Fitting a small helical binder to a WD40-like protein

A tryptophan sits on a strand of our target, in a patch of nonpolar side chains bordered by loops and a short helical stretch. The target is a putative transcription factor of the WD40-like family from rosids, possibly just one domain of it. Every structure and every change in binding described here is a prediction, not a measurement.

Here is the target: MFQSLLLDSTGRFCLSGSSDSMIRLWDLGQQRCVHSYAVHTDSVWALASTPTFSHVYSGGRDLFLYLTDLTTRESLLLCQGEHPILQLALDDDSIWVATTDSSVNRWPAEGRNPQKIIQRGAVWGLLKHCGCR

And here is the starting binder, 80 residues with three helices: HRRERLRRFEARLAEAQLVYALLTAQGKATLEIKLSFLFVMASAYEYQEAVERGESEEEVEEAFQLFRTDYDAFMDLANQ

That tryptophan is the target's W96. The binder's second helix lies across it and reaches along to the target's F2. The first helix meets the target's M1 and L7, and the third meets its R120. Each variant is built on the best design so far, and edited positions are always the binder's.

1. We begin with A to V at position 25 and L to V at position 66. In the first helix, A25 rests against the target's L7; in the third, L66 leans on its R120. Bearing these edits, the binder is predicted to bind less strongly. V25 keeps its contact, while V66 only grazes R120. Shorter reach at 66 may be the cost, or valine's poorer fit in helices, but we cannot separate the edits.

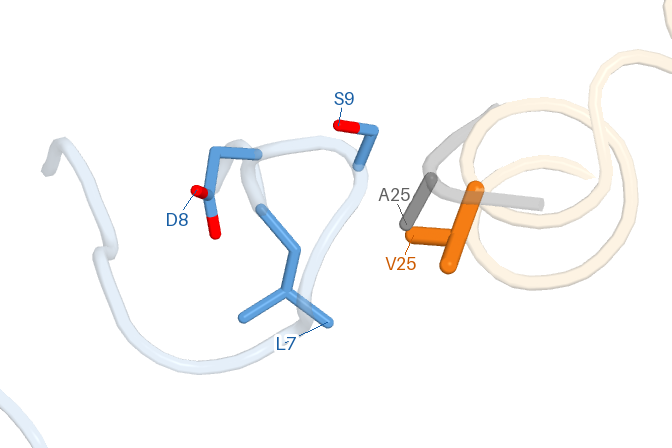
A to V at position 25 near the target's L7, D8 and S9, with the old side chain gray, the new one orange and target residues blue. In every panel, a dashed line is a polar contact in that particular model; the text counts only contacts that most of the models share.

2. Next is F to E at position 39, where the second helix meets the target's W124 and L127. Set against the best design so far, this variant is a far weaker binder in the prediction. No reliable bound arrangement emerges. Presumably a charged carboxylate is a poor substitute for a ring among greasy side chains.

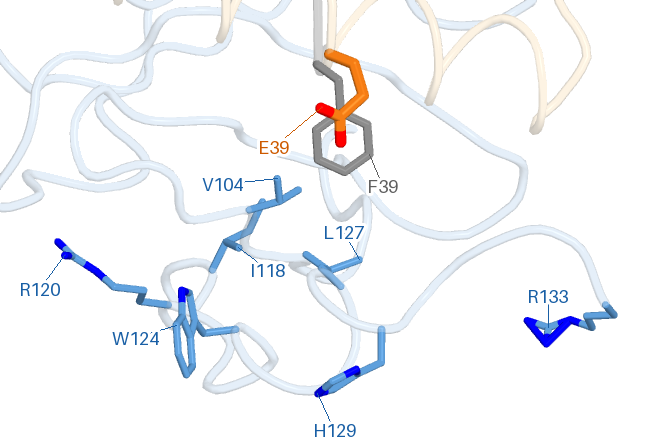
F to E at position 39, with target residues including R120, W124 and L127.

3. Now take Q to E at position 48 with D to N at position 70. Q48 touches the target's F2, and D70, in the third helix, forms a salt bridge with its R120. The variant is expected to engage the target far less strongly, and it cannot be placed with confidence. Either edit could be responsible: one brings charge beside a nonpolar ring, and the other removes the charge that pairs with arginine.

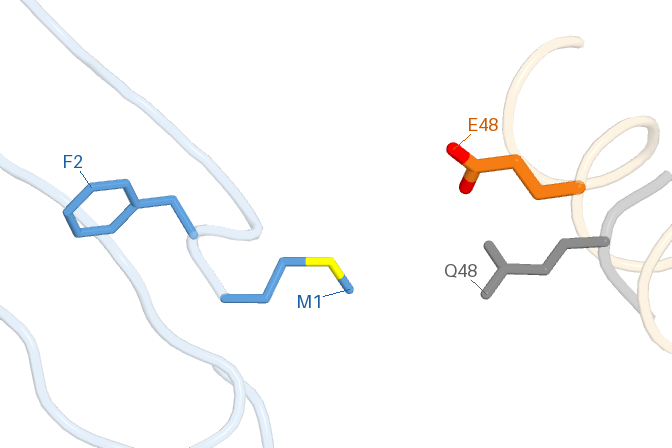
Q to E at position 48, beside the target's M1 and F2.

4. Here D to N at position 70 comes with F to M at position 37. D70 pairs with the target's R120, and F37, in the second helix, lies against its Q87. The pair seems to hurt predicted binding badly, again leaving no dependable model of the complex. The shared edit casts suspicion on the lost salt bridge, though it is never tested alone.

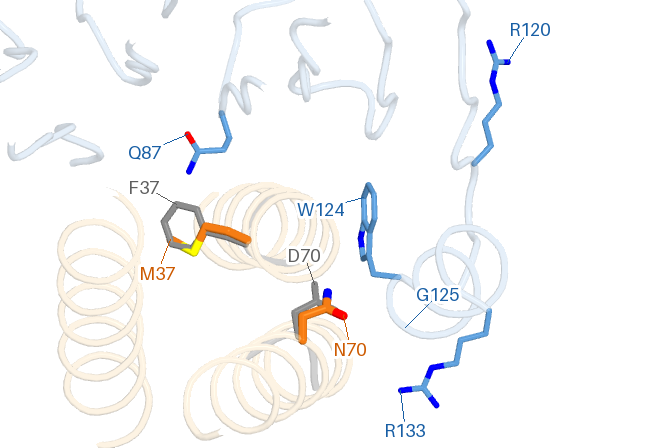
D to N at position 70 and F to M at position 37, with target residues including Q87 and R120.

5. We turn to Y to I at position 45. This second-helix tyrosine spans the target's F2, L86 and T100. With isoleucine, the binder is predicted to bind much less readily, and its placement becomes uncertain. A short, branched side chain probably cannot cover what the broad ring covers.

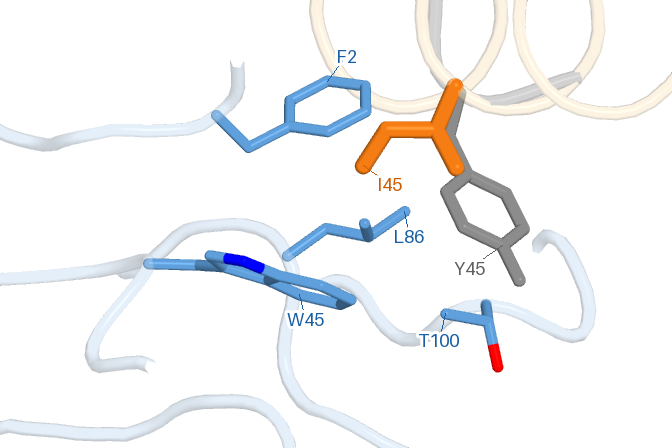
Y to I at position 45, laid onto the earlier design's pose, with the target's F2, W45, L86 and T100.

6. This variant combines L to M at position 31 with Y to H at position 45. L31, early in the second helix, contacts the target's D91 and W96, while Y45 covers F2, L86 and T100. Bearing both edits, the binder is computed to bind far less strongly, with no trustworthy pose. Histidine's smaller, more polar ring may be inadequate here, although the methionine could also contribute.

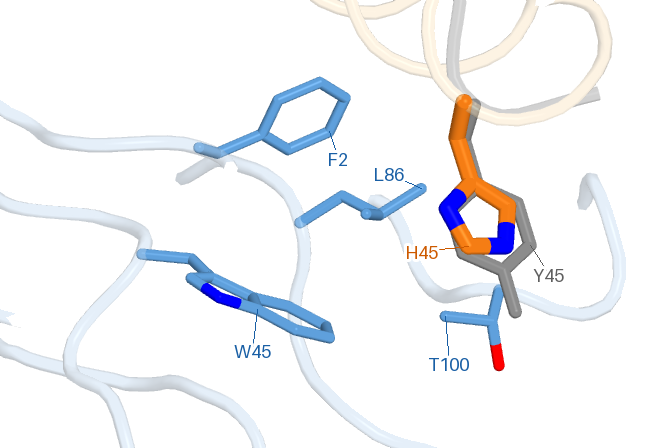
Y to H at position 45, among the target's F2, W45, L86 and T100.

7. Back in the first helix, we have L to F at position 13, where leucine touches the target's M1. Set against the best design so far, the variant is a weaker predicted binder. F13 makes no lasting contact with the target, so the extra bulk apparently buys nothing and gives up a nonpolar contact.

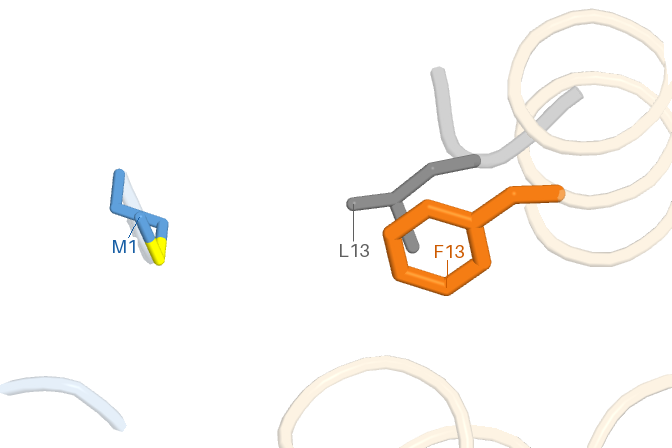
L to F at position 13, near the target's M1.

8. Consider A to L at position 21 and Q to N at position 80. A21, in the first helix, only brushes the target's L5, and Q80, at the binder's tail, has no steady partner. The variant is predicted to engage the target more strongly, and both edits carry forward. The binder shifts, and L21 lies along the target's L5, L6 and L7, while N80 stays clear. Added nonpolar contact is the likely explanation, although the leucine is not tested alone.

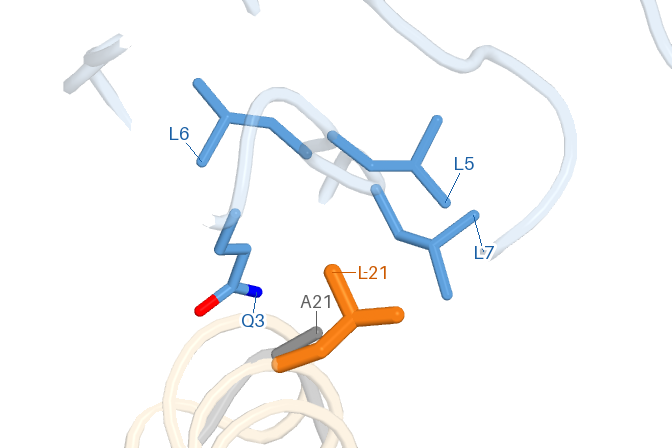
A to L at position 21, with the target's Q3, L5, L6 and L7.

9. In the second helix come S to A at position 36 and M to V at position 41. S36 makes no steady target contact, and M41 touches the target's F2 and Q87. Together the edits seem to help predicted binding, and both are kept. The binder shifts again: A36 grazes the target's W124, and V41 adds L86 to the methionine's partners. Compact valine may seat the helix better, and alanine may steady it, but the credit cannot be divided.

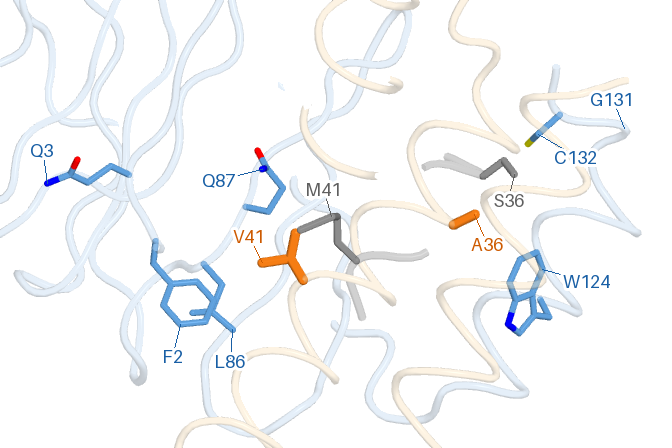
M to V at position 41 and S to A at position 36, with target residues including F2, L86, Q87 and W124.

10. Next are L to Y at position 13 and Q to I at position 48. L13 now only skims the target's M1, and Q48 touches its F2. The binder is expected to bind about as before, so neither edit is kept. Both new residues retain those contacts, while the binder's V41 loses F2. These edge positions may have some latitude, or the effects may cancel.

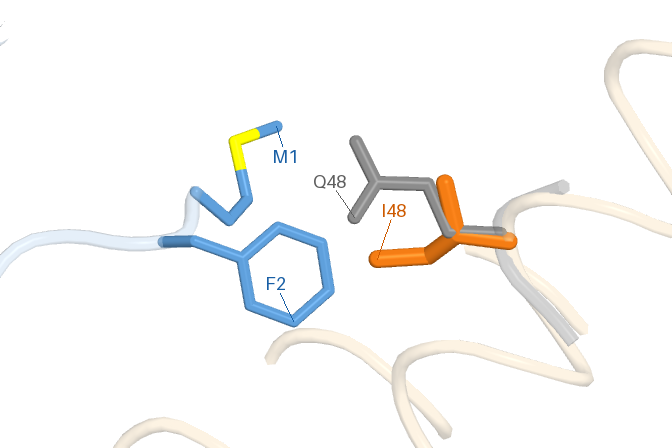
Q to I at position 48, beside the target's M1 and F2.

11. Now we try L to W at position 31, against the target's D91 and W96. Bearing this edit, the binder is predicted to bind far less strongly. W31 keeps both partners, but the binder moves: its L35 loses the target's W96, and its L38 loses W96 and A98. The large ring seems to pry the neighboring leucines away. Notice that an edit can keep its own contacts and still spoil others.

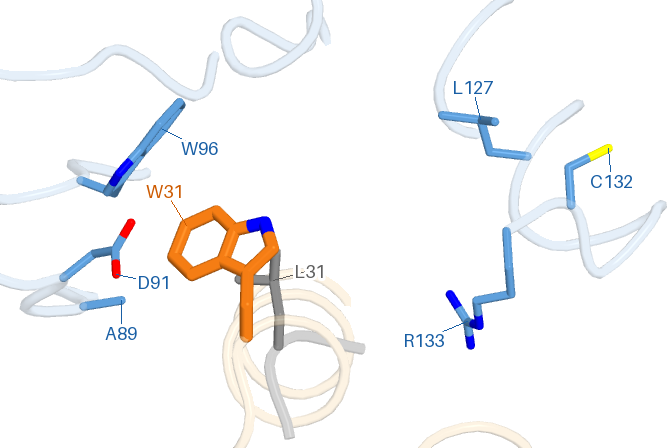
L to W at position 31, with target residues including A89, D91, W96 and L127.

12. The first helix receives F to W at position 9 and L to F at position 21. F9 has no steady target contact, and L21 lies along the target's L5, L6 and L7. Compared with the best design so far, this is a weaker binder by prediction. Yet W9 gains the target's M1, and F21 keeps the leucine's partners. The contacts do not explain the decline.

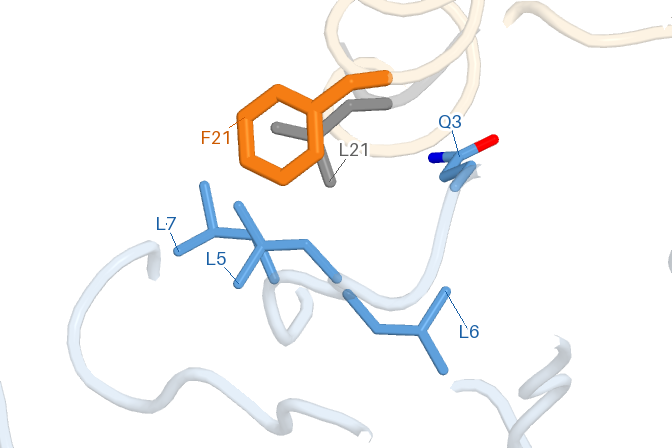
L to F at position 21, with the target's Q3, L5, L6 and L7.

13. Here is R to E at position 53, a second-helix residue with no steady target contact. The variant is computed to engage the target about as strongly as the best design so far, which stays in place. E53 also has no partner, which probably explains why reversing the charge matters so little.

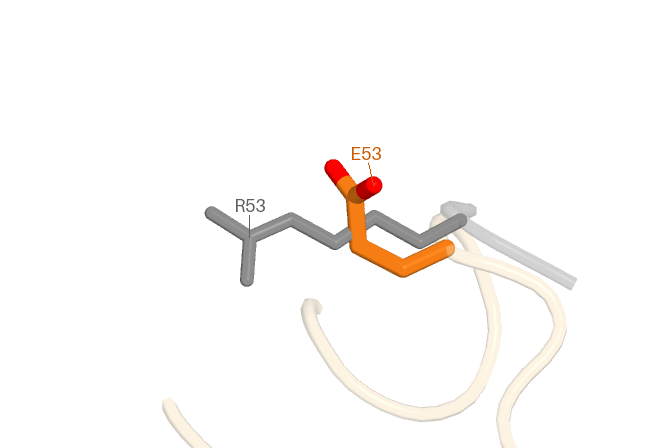
R to E at position 53, with no target residue close enough to be drawn.

14. We move to L to E at position 38. This leucine nestles among the target's Q87, A89, W96, A98 and V104. The edit seems to hurt predicted binding severely, and no convincing complex is found. Burying a carboxylate in this mostly nonpolar hollow would likely strip away its water without offering a compensating charge.

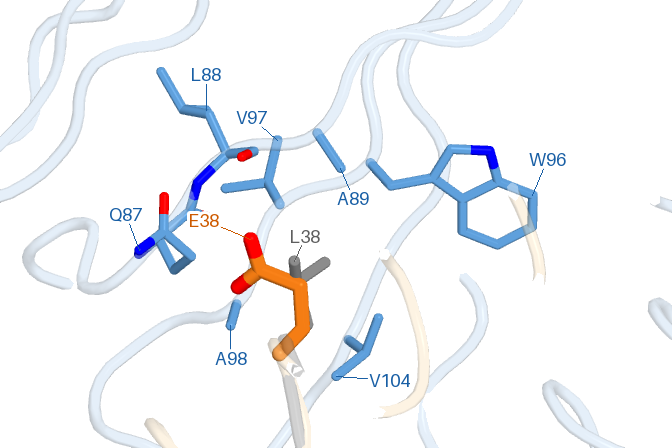
L to E at position 38, laid onto the earlier design's pose, with target residues including Q87, A89, W96, A98 and V104.

15. This variant pairs L to I at position 13 with Y to M at position 45. L13 skims the target's M1, and Y45 spans its F2, L86 and T100. The binder is now predicted to bind much less readily. I13 reaches F2, but M45 holds only L86. That shrunken footprint suggests the tyrosine's breadth matters, though position 13 may share the blame.

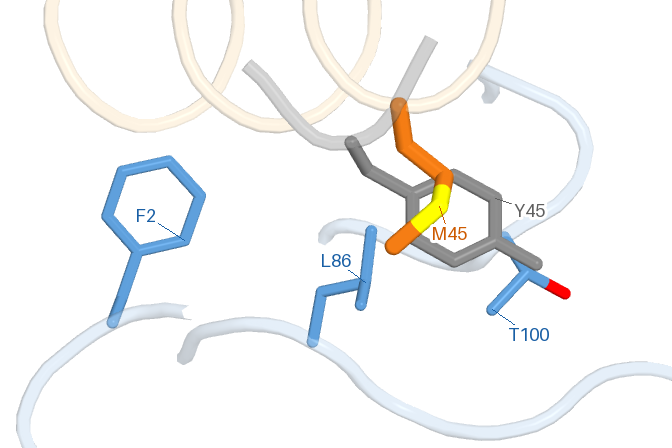
Y to M at position 45, with the target's F2, L86 and T100.

16. Take K to L at position 34 with Y to L at position 45. K34, in the second helix, touches the target's A89 and hydrogen-bonds to the backbone of its L90; Y45 covers F2, L86 and T100. Bearing these edits, the binder is expected to bind far less strongly, and its position is unresolved. Leucine can supply neither the lysine's hydrogen bond nor the tyrosine's ring, and either loss could matter.

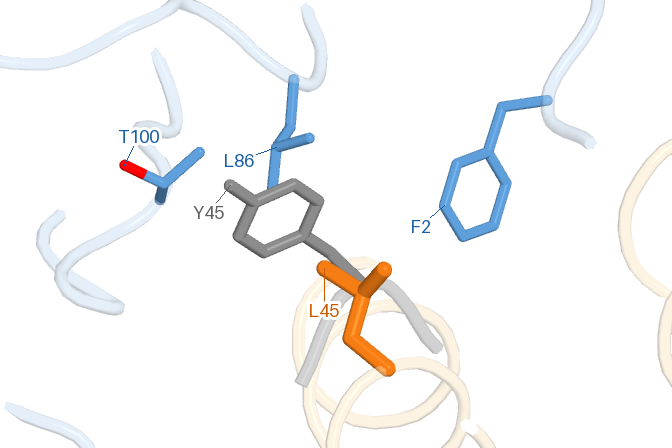
Y to L at position 45, with the target's F2, L86 and T100.

17. Now come E to Y at position 46 and L to D at position 66. E46, in the second helix, hydrogen-bonds to the target's S102, and L66 by now only grazes its R120. Set against the best design so far, the variant is a roughly equivalent predicted binder and is not adopted. Y46 lightly touches the target's S102 and H129, and D66 has no steady partner. Neither original contact appears essential.

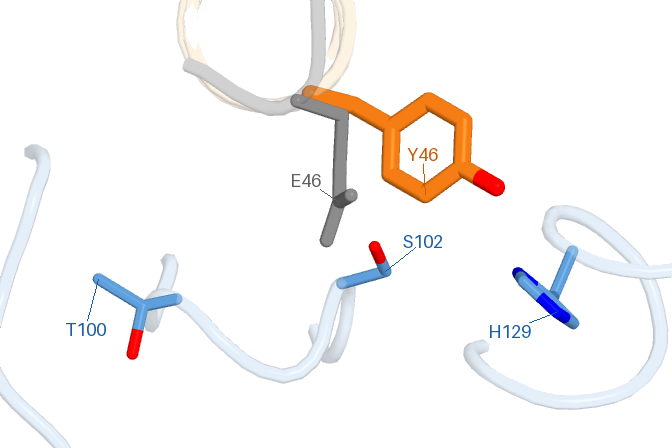
E to Y at position 46, near the target's T100, S102 and H129.

18. We come to A to I at position 42, in the second helix, where alanine just brushes the target's L86. The variant is predicted to engage the target more strongly, and the edit is kept. I42 settles against the target's A98 and S102, probably filling space that alanine leaves empty.

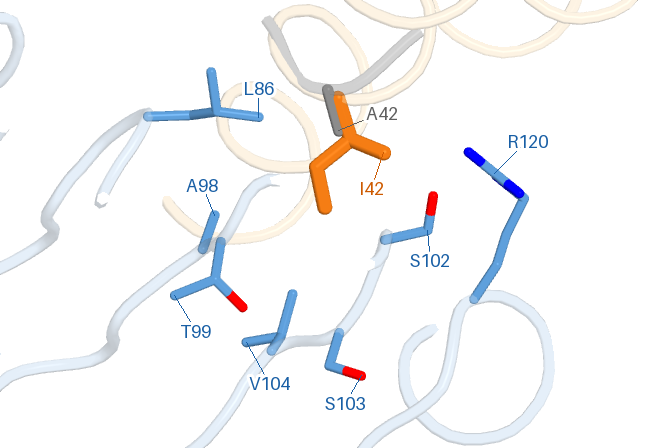
A to I at position 42, with target residues including L86, A98, S102 and V104.

That variant is the best overall, with a confidently modelled interface and predicted binding far better than at the start. It carries A to L at position 21, S to A at 36, M to V at 41, A to I at 42 and Q to N at 80.

Its sequence is: HRRERLRRFEARLAEAQLVYLLLTAQGKATLEIKLAFLFVVISAYEYQEAVERGESEEEVEEAFQLFRTDYDAFMDLANN

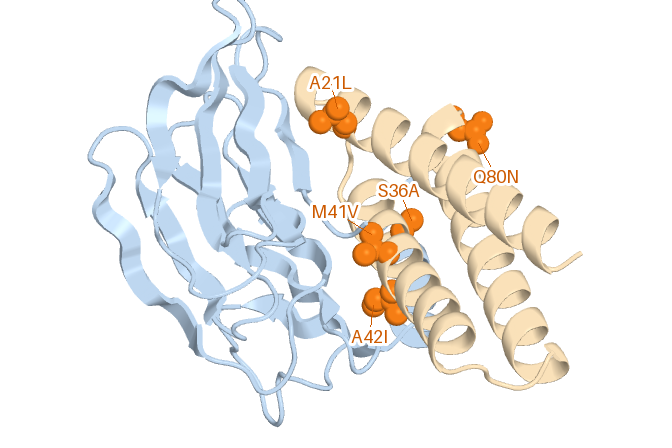
The whole final complex, with the target pale blue, the binder pale orange and side chains that differ from the start as orange spheres.

So what does this target want? The predictions favor a closely fitted, nonpolar face on the binder's second helix. Leucines at 31, 35 and 38 surround the target's W96. Phenylalanine at 39 ends up against the target's V104, Q119, R120 and V123, isoleucine at 42 meets A98 and S102, and tyrosine at 45 spans F2, L86 and T100. Valine at 41 and leucine at 21, the latter along the target's L5 to L7, are favored too, though each arrives with another edit. The binder's K34 hydrogen bond and D70 salt bridge look worth keeping, on evidence from paired edits only, while positions 46 and 53 appear more forgiving.

The predictions argue against negative charge at 38 or 39, a smaller side chain at 45, and phenylalanine at 13. They favor added bulk where there seems to be room, as at 42, and disfavor it where it displaces neighbors, as tryptophan does at 31.